What changes a nanobody's predicted grip on a rhodanese-like domain

Target, thiosulfate sulfurtransferase/rhodanese-like domain-containing protein 1 isoform X1 from Dipodomys: MLQALRRPVGSTFPRLKIAVRTMTGVPTVSLPELRSLLASGRARLIDVRSREEAAAGTIPGALNIPVSELESALRMDPATFQALFSEEKPRLEDENLVFFCQMGKRGFQATQLARALGYTGARNYSGAYKEWSEKDH
Starting design, a nanobody numbered sequentially along its chain: QVQLQESGGGLVQAGGSLRLSCAASGTTSSIVLMGWYRQAPGKERELVAGILRDGRLYYADSVKSRFTISRDNAKNTVYLQMNSLKPEDTAVYYCAAFSRDEGLFQYWGQGTQVTVSS

Predicted starting complex, target first:
């Protein structure tokens, strides 16, 4: 049986001044960059909030996969993913795979998980739905 | 927990038909997808047909129009009617269920052999 996994939050480097990424070592997307990706049709957005949160409103075009389901979803075969989610499974080479949640923490966890599974282009929209809902319409 | 029991496999001549059954027991109310997978020797397991809780259906292109999945909700049972069988359909057929219960979980039957002779 697979359960939703808790990802350890930790440094991938010893205590050095060199920062490779913002916020604990995952790449991020800013709001202006996200707007550009959406306008060009190039973003693949995953809303990792709960089903209830996403039903109350999400970023246009986002697929909701609660963070508790994400590892199972990304490990399943593409045909099962399409049957269950009605969308194509993200490809490992996708460069604009973007995760977000309400405040940033679950989006960070989702990005770490996806990158560990081979989605090396995965990034976190760290401003999250809080920023989106306050600034964009 | 969900337990799955398949039945209905066997040997059949090409052009023939078989009907597979899969009965689910346990915490079946959380099941969102039940389906049939198959695995031929040396190949990866593939989704053949599926039925979602909301009634949507999935079929692999290789079985479309020949196979029909259906469900009896009173018995928590799904069926796979396999018509116009071909030798290429020979495989172990597995019933699977996917449930949402504080996560996304999968459950598998033991498998039933389907052999289509030419």
């Amino acid at each position: 049986m697979l359960q939703a996994l808790r990802r350890p939050v930790g440094s991938t480097f010893p205590r050095l001044k060199i920062a490779v990424r913002t916020m604990t070592g995952v790449p991020t997307v800013s709001l202006p960059e996200l707007r550009s990706l959406l306008a060009s049709g190039r973003a693949r957005l995953i809303d990792v909030r709960s089903r209830e949160e996403a039903a109350a409103g999400t970023i246009p075009g986002a697929l909701n996969i609660p963070v508790s389901e994400l590892e199972s979803a990304l490990r399943m075969d593409p045909a099962t993913f399409q049957a269950l989610f009605s969308e194509e499974k993200p490809r490992l080479e996708d460069e604009n795979l973007v995760f977000f949640c309400q405040m940033g923490k679950r989006g960070f966890q989702a990005t770490q998980l996806a990158r560990a599974l081979g989605y090396t282009g995965a990034r976190n929209y760290s401003g999250a739905y809080k920023e989106w809902s306050e600034k964009d319409h | 927990q969900v337990q799955l029991q398949e039945s209905g496999g066997g040997l059949v001549q090409a052009g023939g038909s078989l009907r597979l059954s899969c009965a689910a027991s346990g915490t079946t109310s959380s099941i969102v997808l039940m389906g049939w997978y198959r695995q031929a020797p040396g190949k990866e397991r593939e989704l053949v047909a599926g039925i979602l809780r909301d009634g949507r259906l999935y079929y692999a292109d290789s079985v479309k129009s020949r196979f029909t999945i259906s469900r009896d909700n009173a018995k928590n049972t799904v069926y796979l009617q396999m018509n116009s069988l071909k030798p290429e359909d020979t495989a172990v057929y597995y019933c699977a269920a996917f449930s949402r219960d504080e996560g996304l979980f999968q459950y598998w039957g033991q498998g039933t052999q389907v052999t289509v002779s030419s």
Everything here about structure or binding is computed; none of these nanobodies has been made or tested in a laboratory.

Trial 1. In the third binding loop, CDR3, what happens when Arg100 to Asn, Glu102 to Gln and Tyr107 to Arg are made together in the starting design, which is the first working design?
Result: The trio is predicted to weaken binding, so the working design stays. Arg100 lies along the target's Arg51 and Glu69 and forms a salt bridge with Glu69, though its charge also sits near the like charge of Arg51. Asn100 only grazes both residues. Losing the long, charged side chain may explain the drop, but the three replacements are not separated. Neither residue 102 nor residue 107 has a lasting contact before or after.

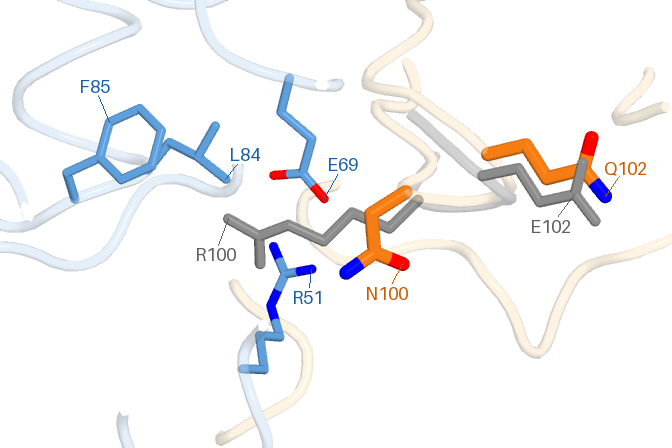
Arg100 to Asn and Glu102 to Gln, old side chains gray and new ones orange, near the target's Arg51, Glu69, Leu84 and Phe85 in blue. These views use one predicted model apiece and draw its polar contacts as dashes; a bond that most other predictions lack is treated as absent in the text.

Trial 2. What do Leu52 to Phe and Arg56 to Tyr in CDR2, with Leu104 to Ile in CDR3, do to the working design?
Result: The design is far less likely to bind, by the model, and is not carried forward. Before the change, the binder's Leu104 rests against the target's Glu69, Ser72 and Leu84, and its backbone hydrogen-bonds to Ser72. Arg56 hydrogen-bonds to Ser86, while Leu52 lightly meets Ala83 and Leu84. The new version has no reliably modelled placement, so its contacts cannot be compared, and the blame cannot be divided among the three.

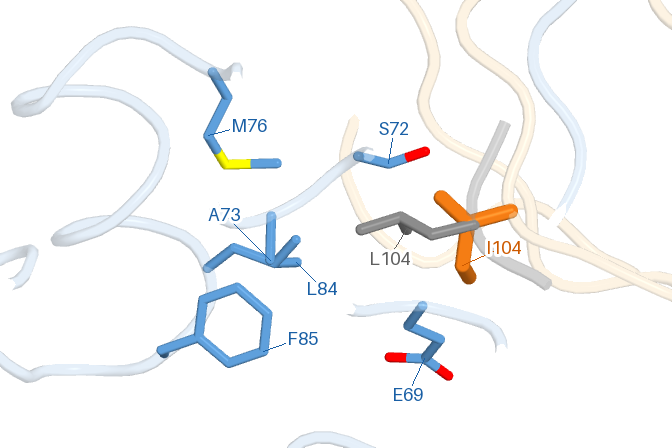
Leu104 to Ile, laid onto the earlier design's pose, near the target's Glu69, Ser72, Ala73, Met76, Leu84 and Phe85.

Trial 3. Tyr58 in CDR2 becomes Ala, and in CDR3 Phe98 becomes His and Gly103 becomes Ala. Does the working design gain or lose?
Result: Predicted affinity is lower, and the working design is kept. Tyr58 lies against the target's Ala83, which Ala58 merely grazes, plausibly because so little side chain is left. His98 still covers Thr80, as Phe98 does, and residue 103 keeps its light touch on Ser68 and Glu69. The whole pose shifts: the backbone of Glu102 gains a hydrogen bond to Ser68, but Leu104 loses Leu84.

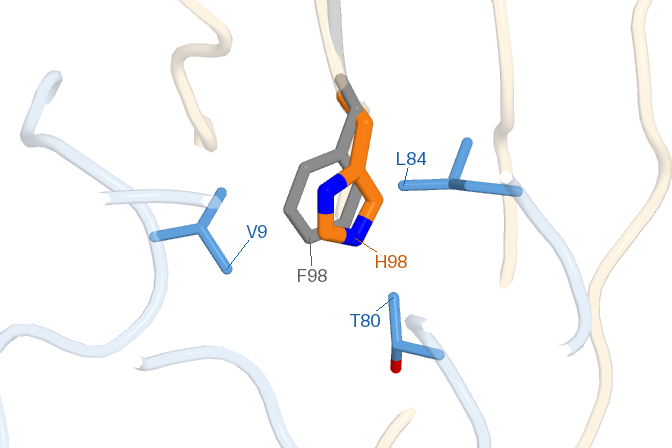
Phe98 to His, with the old binder laid onto the new pose, near the target's Val9, Thr80 and Leu84.

Trial 4. Arg100 is replaced again, this time Arg100 to Val, together with Tyr107 to His. How does the working design respond?
Result: The pair is predicted to be harmless, leaving affinity about the same, and the working design does not change. Val100 gives up the salt bridge but still rests against the target's Glu69, and it no longer places a positive charge near Arg51. Those effects may roughly cancel. Residue 107 has no lasting contact in either form.

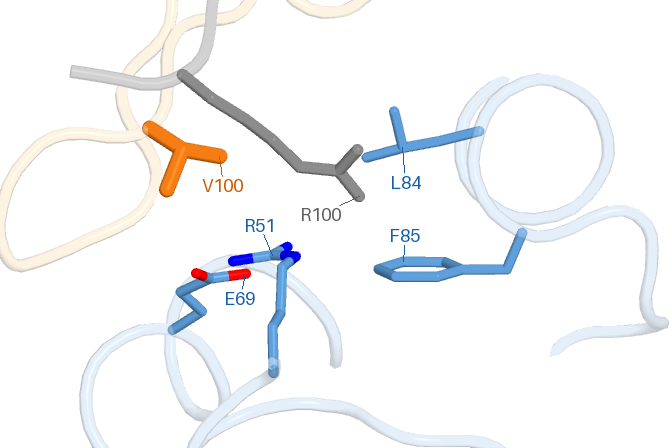
Arg100 to Val, near the target's Arg51, Glu69, Leu84 and Phe85.

Trial 5. What if Tyr58 to Met in CDR2 is paired with Phe98 to Asn in CDR3?
Result: This version is less likely to bind, by the model, and is set aside. Met58 reaches both Ala79 and Ala83 of the target, yet Asn98 only skims Met76, Thr80 and Leu84, where Phe98 lies firmly on Thr80. A small polar side chain probably covers this greasy patch less well. Elsewhere, Tyr37 gains a hydrogen bond to Asp77, and the side chain of Arg56 trades Ser86 for the backbone of Ala83. Leu47 loses Ala79 and Leu104 loses Leu84.

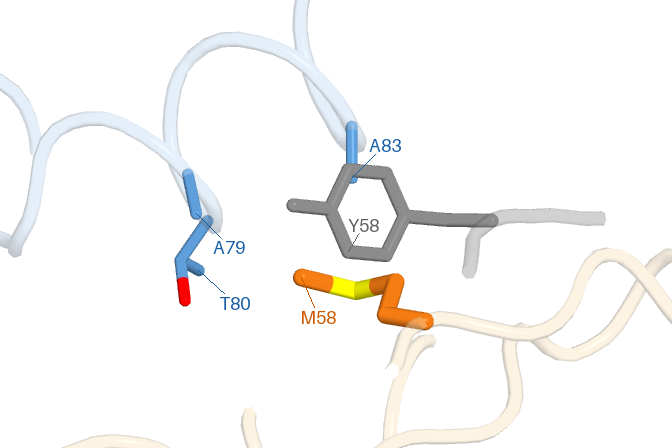
Tyr58 to Met, near the target's Ala79, Thr80 and Ala83.

Trial 6. Both positions are replaced once more, with Tyr58 to Thr and Phe98 to Tyr, and Glu102 to Gly is added in CDR3. Which way does the prediction move?
Result: The trio is predicted to strengthen binding and becomes the new working design. Tyr98 spreads over the target's Met76, Thr80 and Leu84, whereas Phe98 held only Thr80. It keeps an aromatic ring and adds a polar hydroxyl, which may suit a patch of mixed character. Thr58 still meets Ala83, and Gly102 comes lightly against Ser68. Leu104 loses its contact with Leu84. The share owed to each replacement is unknown.

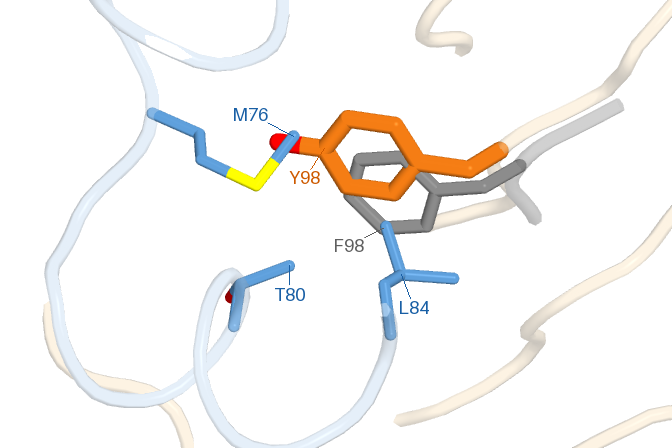
Phe98 to Tyr, near the target's Met76, Thr80 and Leu84.

Trial 7. In the design just adopted, what follows from Leu33 to Phe in CDR1 and Arg53 to Lys in CDR2?
Result: Predicted affinity is higher again, and this pair joins the working design. Leu33 sits on the target's Leu84; Phe33 rests on Thr80 instead. The larger, aromatic side chain may offer more surface to this part of the target. Residue 53 has no lasting contact as Arg or as Lys, so the contacts point to Phe33, though the two were never tried apart.

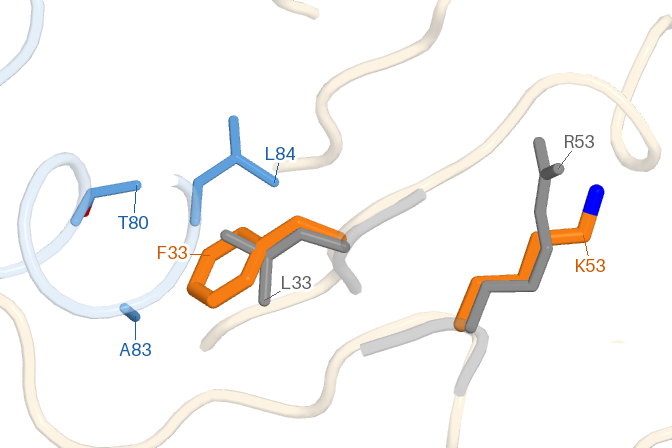
Leu33 to Phe and Arg53 to Lys, near the target's Thr80, Ala83 and Leu84.

Trial 8. Two CDR3 residues without lasting contacts are replaced: Asp101 to Ala and Gln106 to Pro. Does the working design notice?
Result: Hardly; binding is predicted to be about the same, and the working design stands. Pro106 grazes the target's Ser72, and Ala101 touches nothing steadily. Around them, Phe33 adds Ala83, while Leu104 gains Met76 and Phe85 but no longer rests on Ser72. These gains and losses may balance.

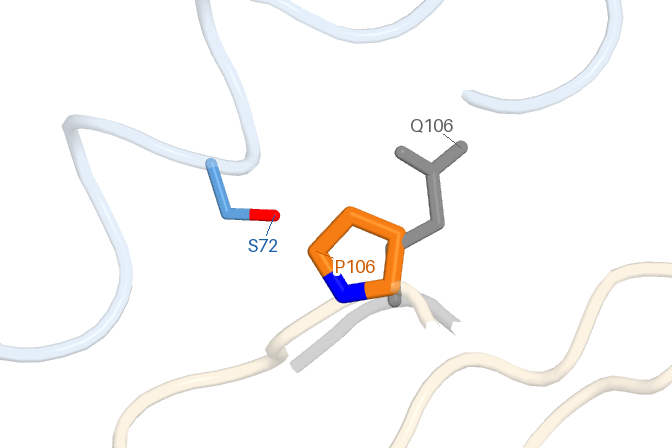
Gln106 to Pro, near the target's Ser72.

Trial 9. What if Asp101 to Ala is combined with Phe105 to Tyr, also in CDR3?
Result: The model sees no real difference, so nothing is carried forward. Neither position has a lasting target contact before or after, which fits the flat outcome. The backbone of Gly102 gains a hydrogen bond to the target's Ser68, with no visible benefit to the prediction.

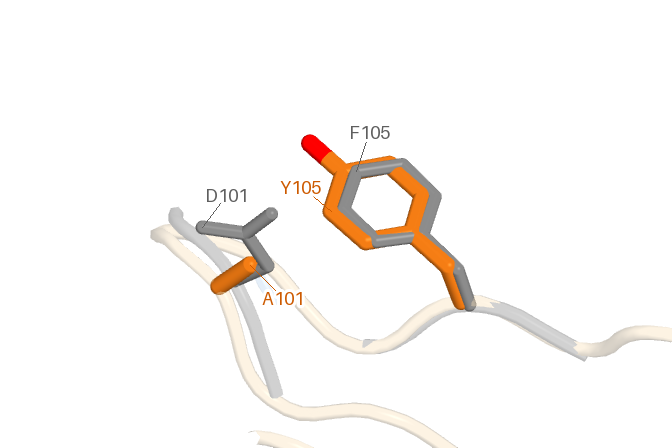
Asp101 to Ala and Phe105 to Tyr, with no target residue close enough to be drawn.

Trial 10. Three CDR3 replacements arrive together: Tyr98 to Leu, Arg100 to Asp and Gly102 to Asp. What becomes of the working design?
Result: They are predicted to be very harmful, and the working design is retained. In it, Tyr98 covers the target's Met76 and Thr80, Arg100 pairs with Glu69, and Gly102 lies lightly by Ser68. Asp100 would put a negative charge where Arg100 meets the negative Glu69, a likely source of repulsion. The new version has no trustworthy modelled pose, however, so that remains a guess.

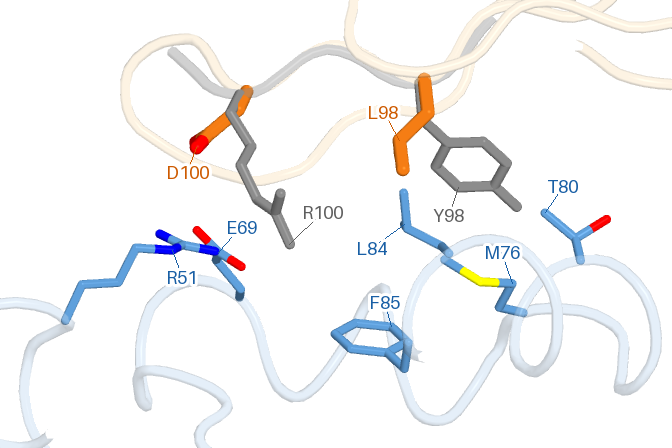
Tyr98 to Leu and Arg100 to Asp, laid onto the earlier design's pose, near the target's Arg51, Glu69, Met76, Thr80, Leu84 and Phe85.

Trial 11. Can the working design take Phe33 to Ile in CDR1 alongside Gly103 to Lys in CDR3?
Result: By the model it is far less likely to bind, and the pair is dropped. Ile33 only brushes the target's Thr80 and Ala83, where Phe33 rests firmly on Thr80; its smaller, non-aromatic side chain may cover too little. Lys103 touches Ser68 and Glu69 as lightly as Gly103 does. Leu52 also loses Leu84, and new hydrogen bonds from Tyr37 to Asp77 and from the backbone of Gly102 to Ser68 do not rescue the prediction. Lys103 may share the blame.

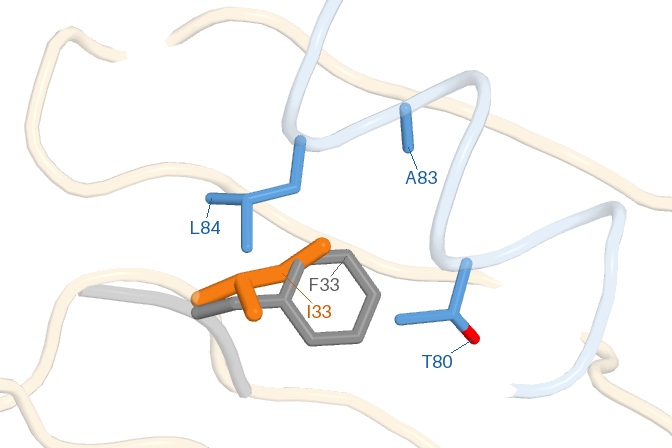
Phe33 to Ile, near the target's Thr80, Ala83 and Leu84.

Trial 12. Next to Phe33 in CDR1, Met34 becomes Thr, and Asp101 in CDR3 becomes Ala. Is there an effect?
Result: Predicted affinity is essentially unchanged, and the working design remains. Neither residue has a lasting contact with the target in either form. Phe33 picks up Ala83 in addition to its other contact, but this brings no predicted gain.

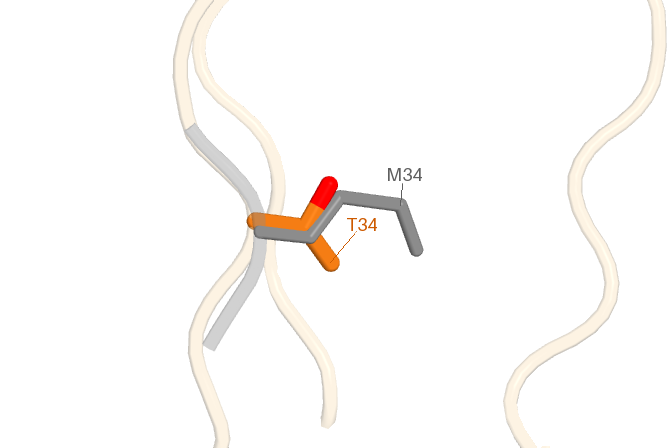
Met34 to Thr, with no target residue close enough to be drawn.

Trial 13. What do Ser30 to Phe in CDR1, and Ser99 to Val with Asp101 to Ala in CDR3, bring?
Result: The trio is predicted to be harmless but no help, so it is not adopted. Even the large Phe30 finds no lasting hold on the target, and neither do Val99 and Ala101. The one new contact is a hydrogen bond from the backbone of Gly102 to Ser68.

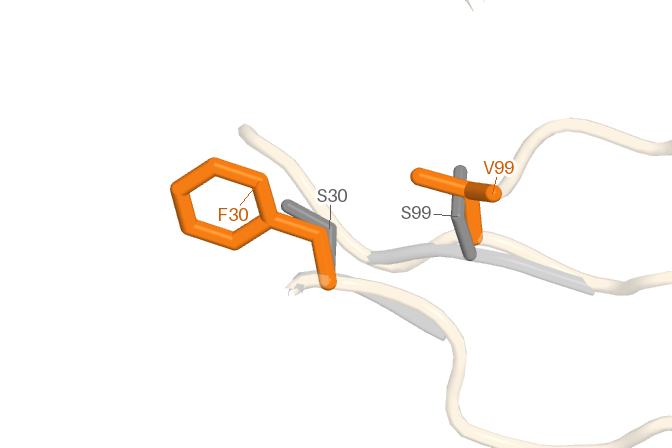
Ser30 to Phe and Ser99 to Val, with no target residue close enough to be drawn.

Trial 14. How does the working design fare with Arg56 to Asn in CDR2 and Leu104 to Gly in CDR3?
Result: The pair is predicted to weaken binding severely, and the working design is kept. Asn56 loses the hydrogen bond to the target's Ser86. Gly104 has no side chain to cover Glu69, Ser72 and Leu84, and merely grazes Ser72. Tyr98 gains a hydrogen bond to Ser72 but leaves Thr80, and the backbone of Gly103 also bonds to Ser72. Losing so much greasy surface at 104 is a likely cause, but Asn56 may contribute.

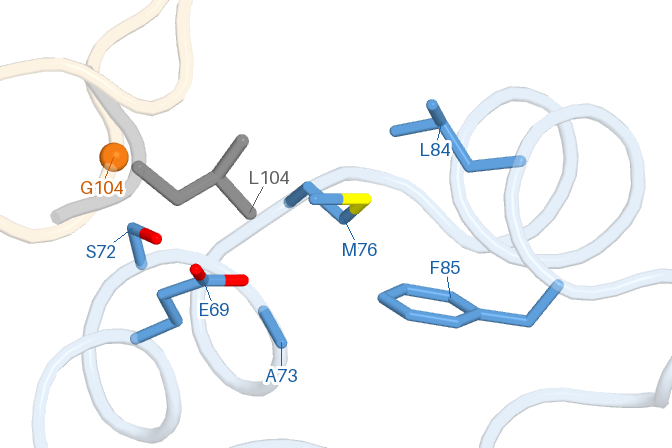
Leu104 to Gly, near the target's Glu69, Ser72, Ala73, Met76, Leu84 and Phe85.

Trial 15. Gln106 to Pro returns, now with Ser29 to Ala in CDR1. Does the new partner matter?
Result: The prediction stays about level, and the working design is unaltered. Residue 29 has no lasting contact in either form. Pro106 again skims the target's Ser72, while Leu104 again gains Met76 and Phe85 and gives up its packing against Ser72.

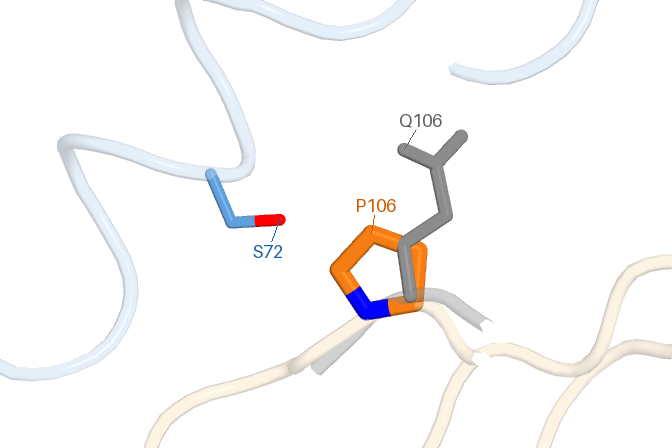
Gln106 to Pro, near the target's Ser72.

Trial 16. What happens with Tyr98 to Glu, Arg100 to Gln and Gly102 to Gln, all in CDR3?
Result: Predicted affinity is much lower, and the trio is rejected. The working design's Tyr98 lies on the target's Met76 and Thr80, and its Arg100 forms the salt bridge with Glu69. Glu98 would bring a charge to the largely greasy surface around Met76, which is probably unfavorable. With no dependable modelled pose, the contacts cannot show which replacement does the damage.

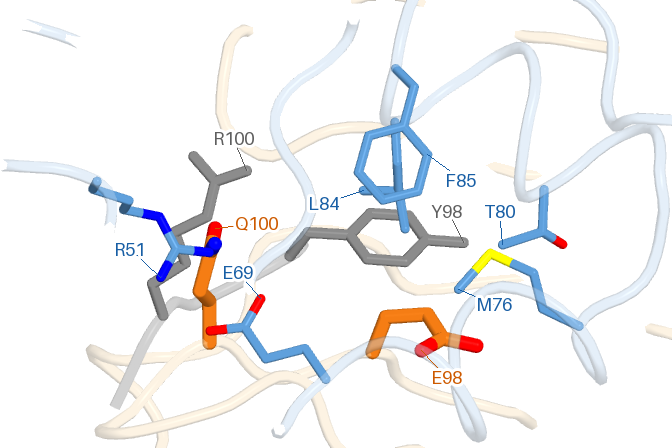
Arg100 to Gln and Tyr98 to Glu, near the target's Arg51, Glu69, Met76, Thr80, Leu84 and Phe85.

The best design overall is the working design adopted in trial 7, predicted to bind better than the start. It carries Leu33 to Phe, Arg53 to Lys, Tyr58 to Thr, Phe98 to Tyr and Glu102 to Gly.
Final design: QVQLQESGGGLVQAGGSLRLSCAASGTTSSIVFMGWYRQAPGKERELVAGILKDGRLTYADSVKSRFTISRDNAKNTVYLQMNSLKPEDTAVYYCAAYSRDGGLFQYWGQGTQVTVSS

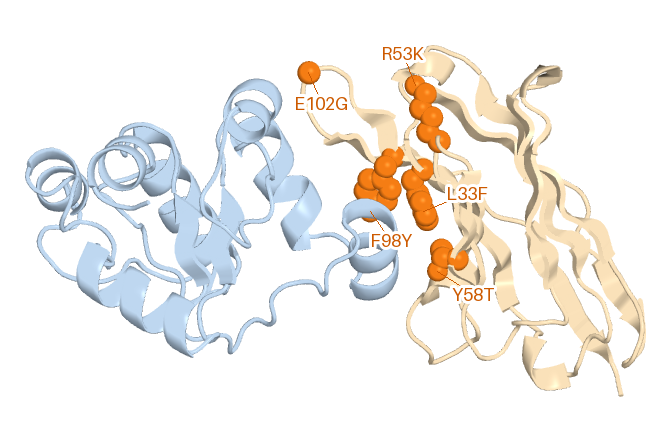
The whole final complex, target pale blue and binder pale orange, with the side chains that differ from the start as orange spheres.

What does this target want from a binder? The predictions favor greasy and aromatic side chains over the surface formed by Met76, Ala79, Thr80, Ala83 and Leu84, with a few polar contacts at its edges. At 98, Tyr does best; His, Asn, Leu and Glu all appear in weaker sets. At 33, Phe is favored over Leu, and Ile appears in a much weaker pair. Leu104 looks important, since both sets that replace it, with Ile or Gly, fall far. Arg56, bonded to Ser86, is also best kept, though it was only ever replaced in those same two sets.

At 58, Thr belongs to a winning set, while Ala and Met belong to losing ones. At 100, Arg can pair with Glu69, but Val is predicted to serve about as well, so the salt bridge does not seem essential; Asn, Asp and Gln occur only in weaker sets. Gly is the safer choice at 102 and 103, although no replacement there was tried alone. Tyr37 and Leu47 touch Thr80 and Ala79 and were never varied, so their importance is untested.

Positions 29, 30, 34, 99, 101, 105 and 106 tolerate the replacements tried, without gain. The predictions therefore favor working where the binder already meets the target, and avoiding acidic side chains near Glu69 or small or charged ones over the greasy patch.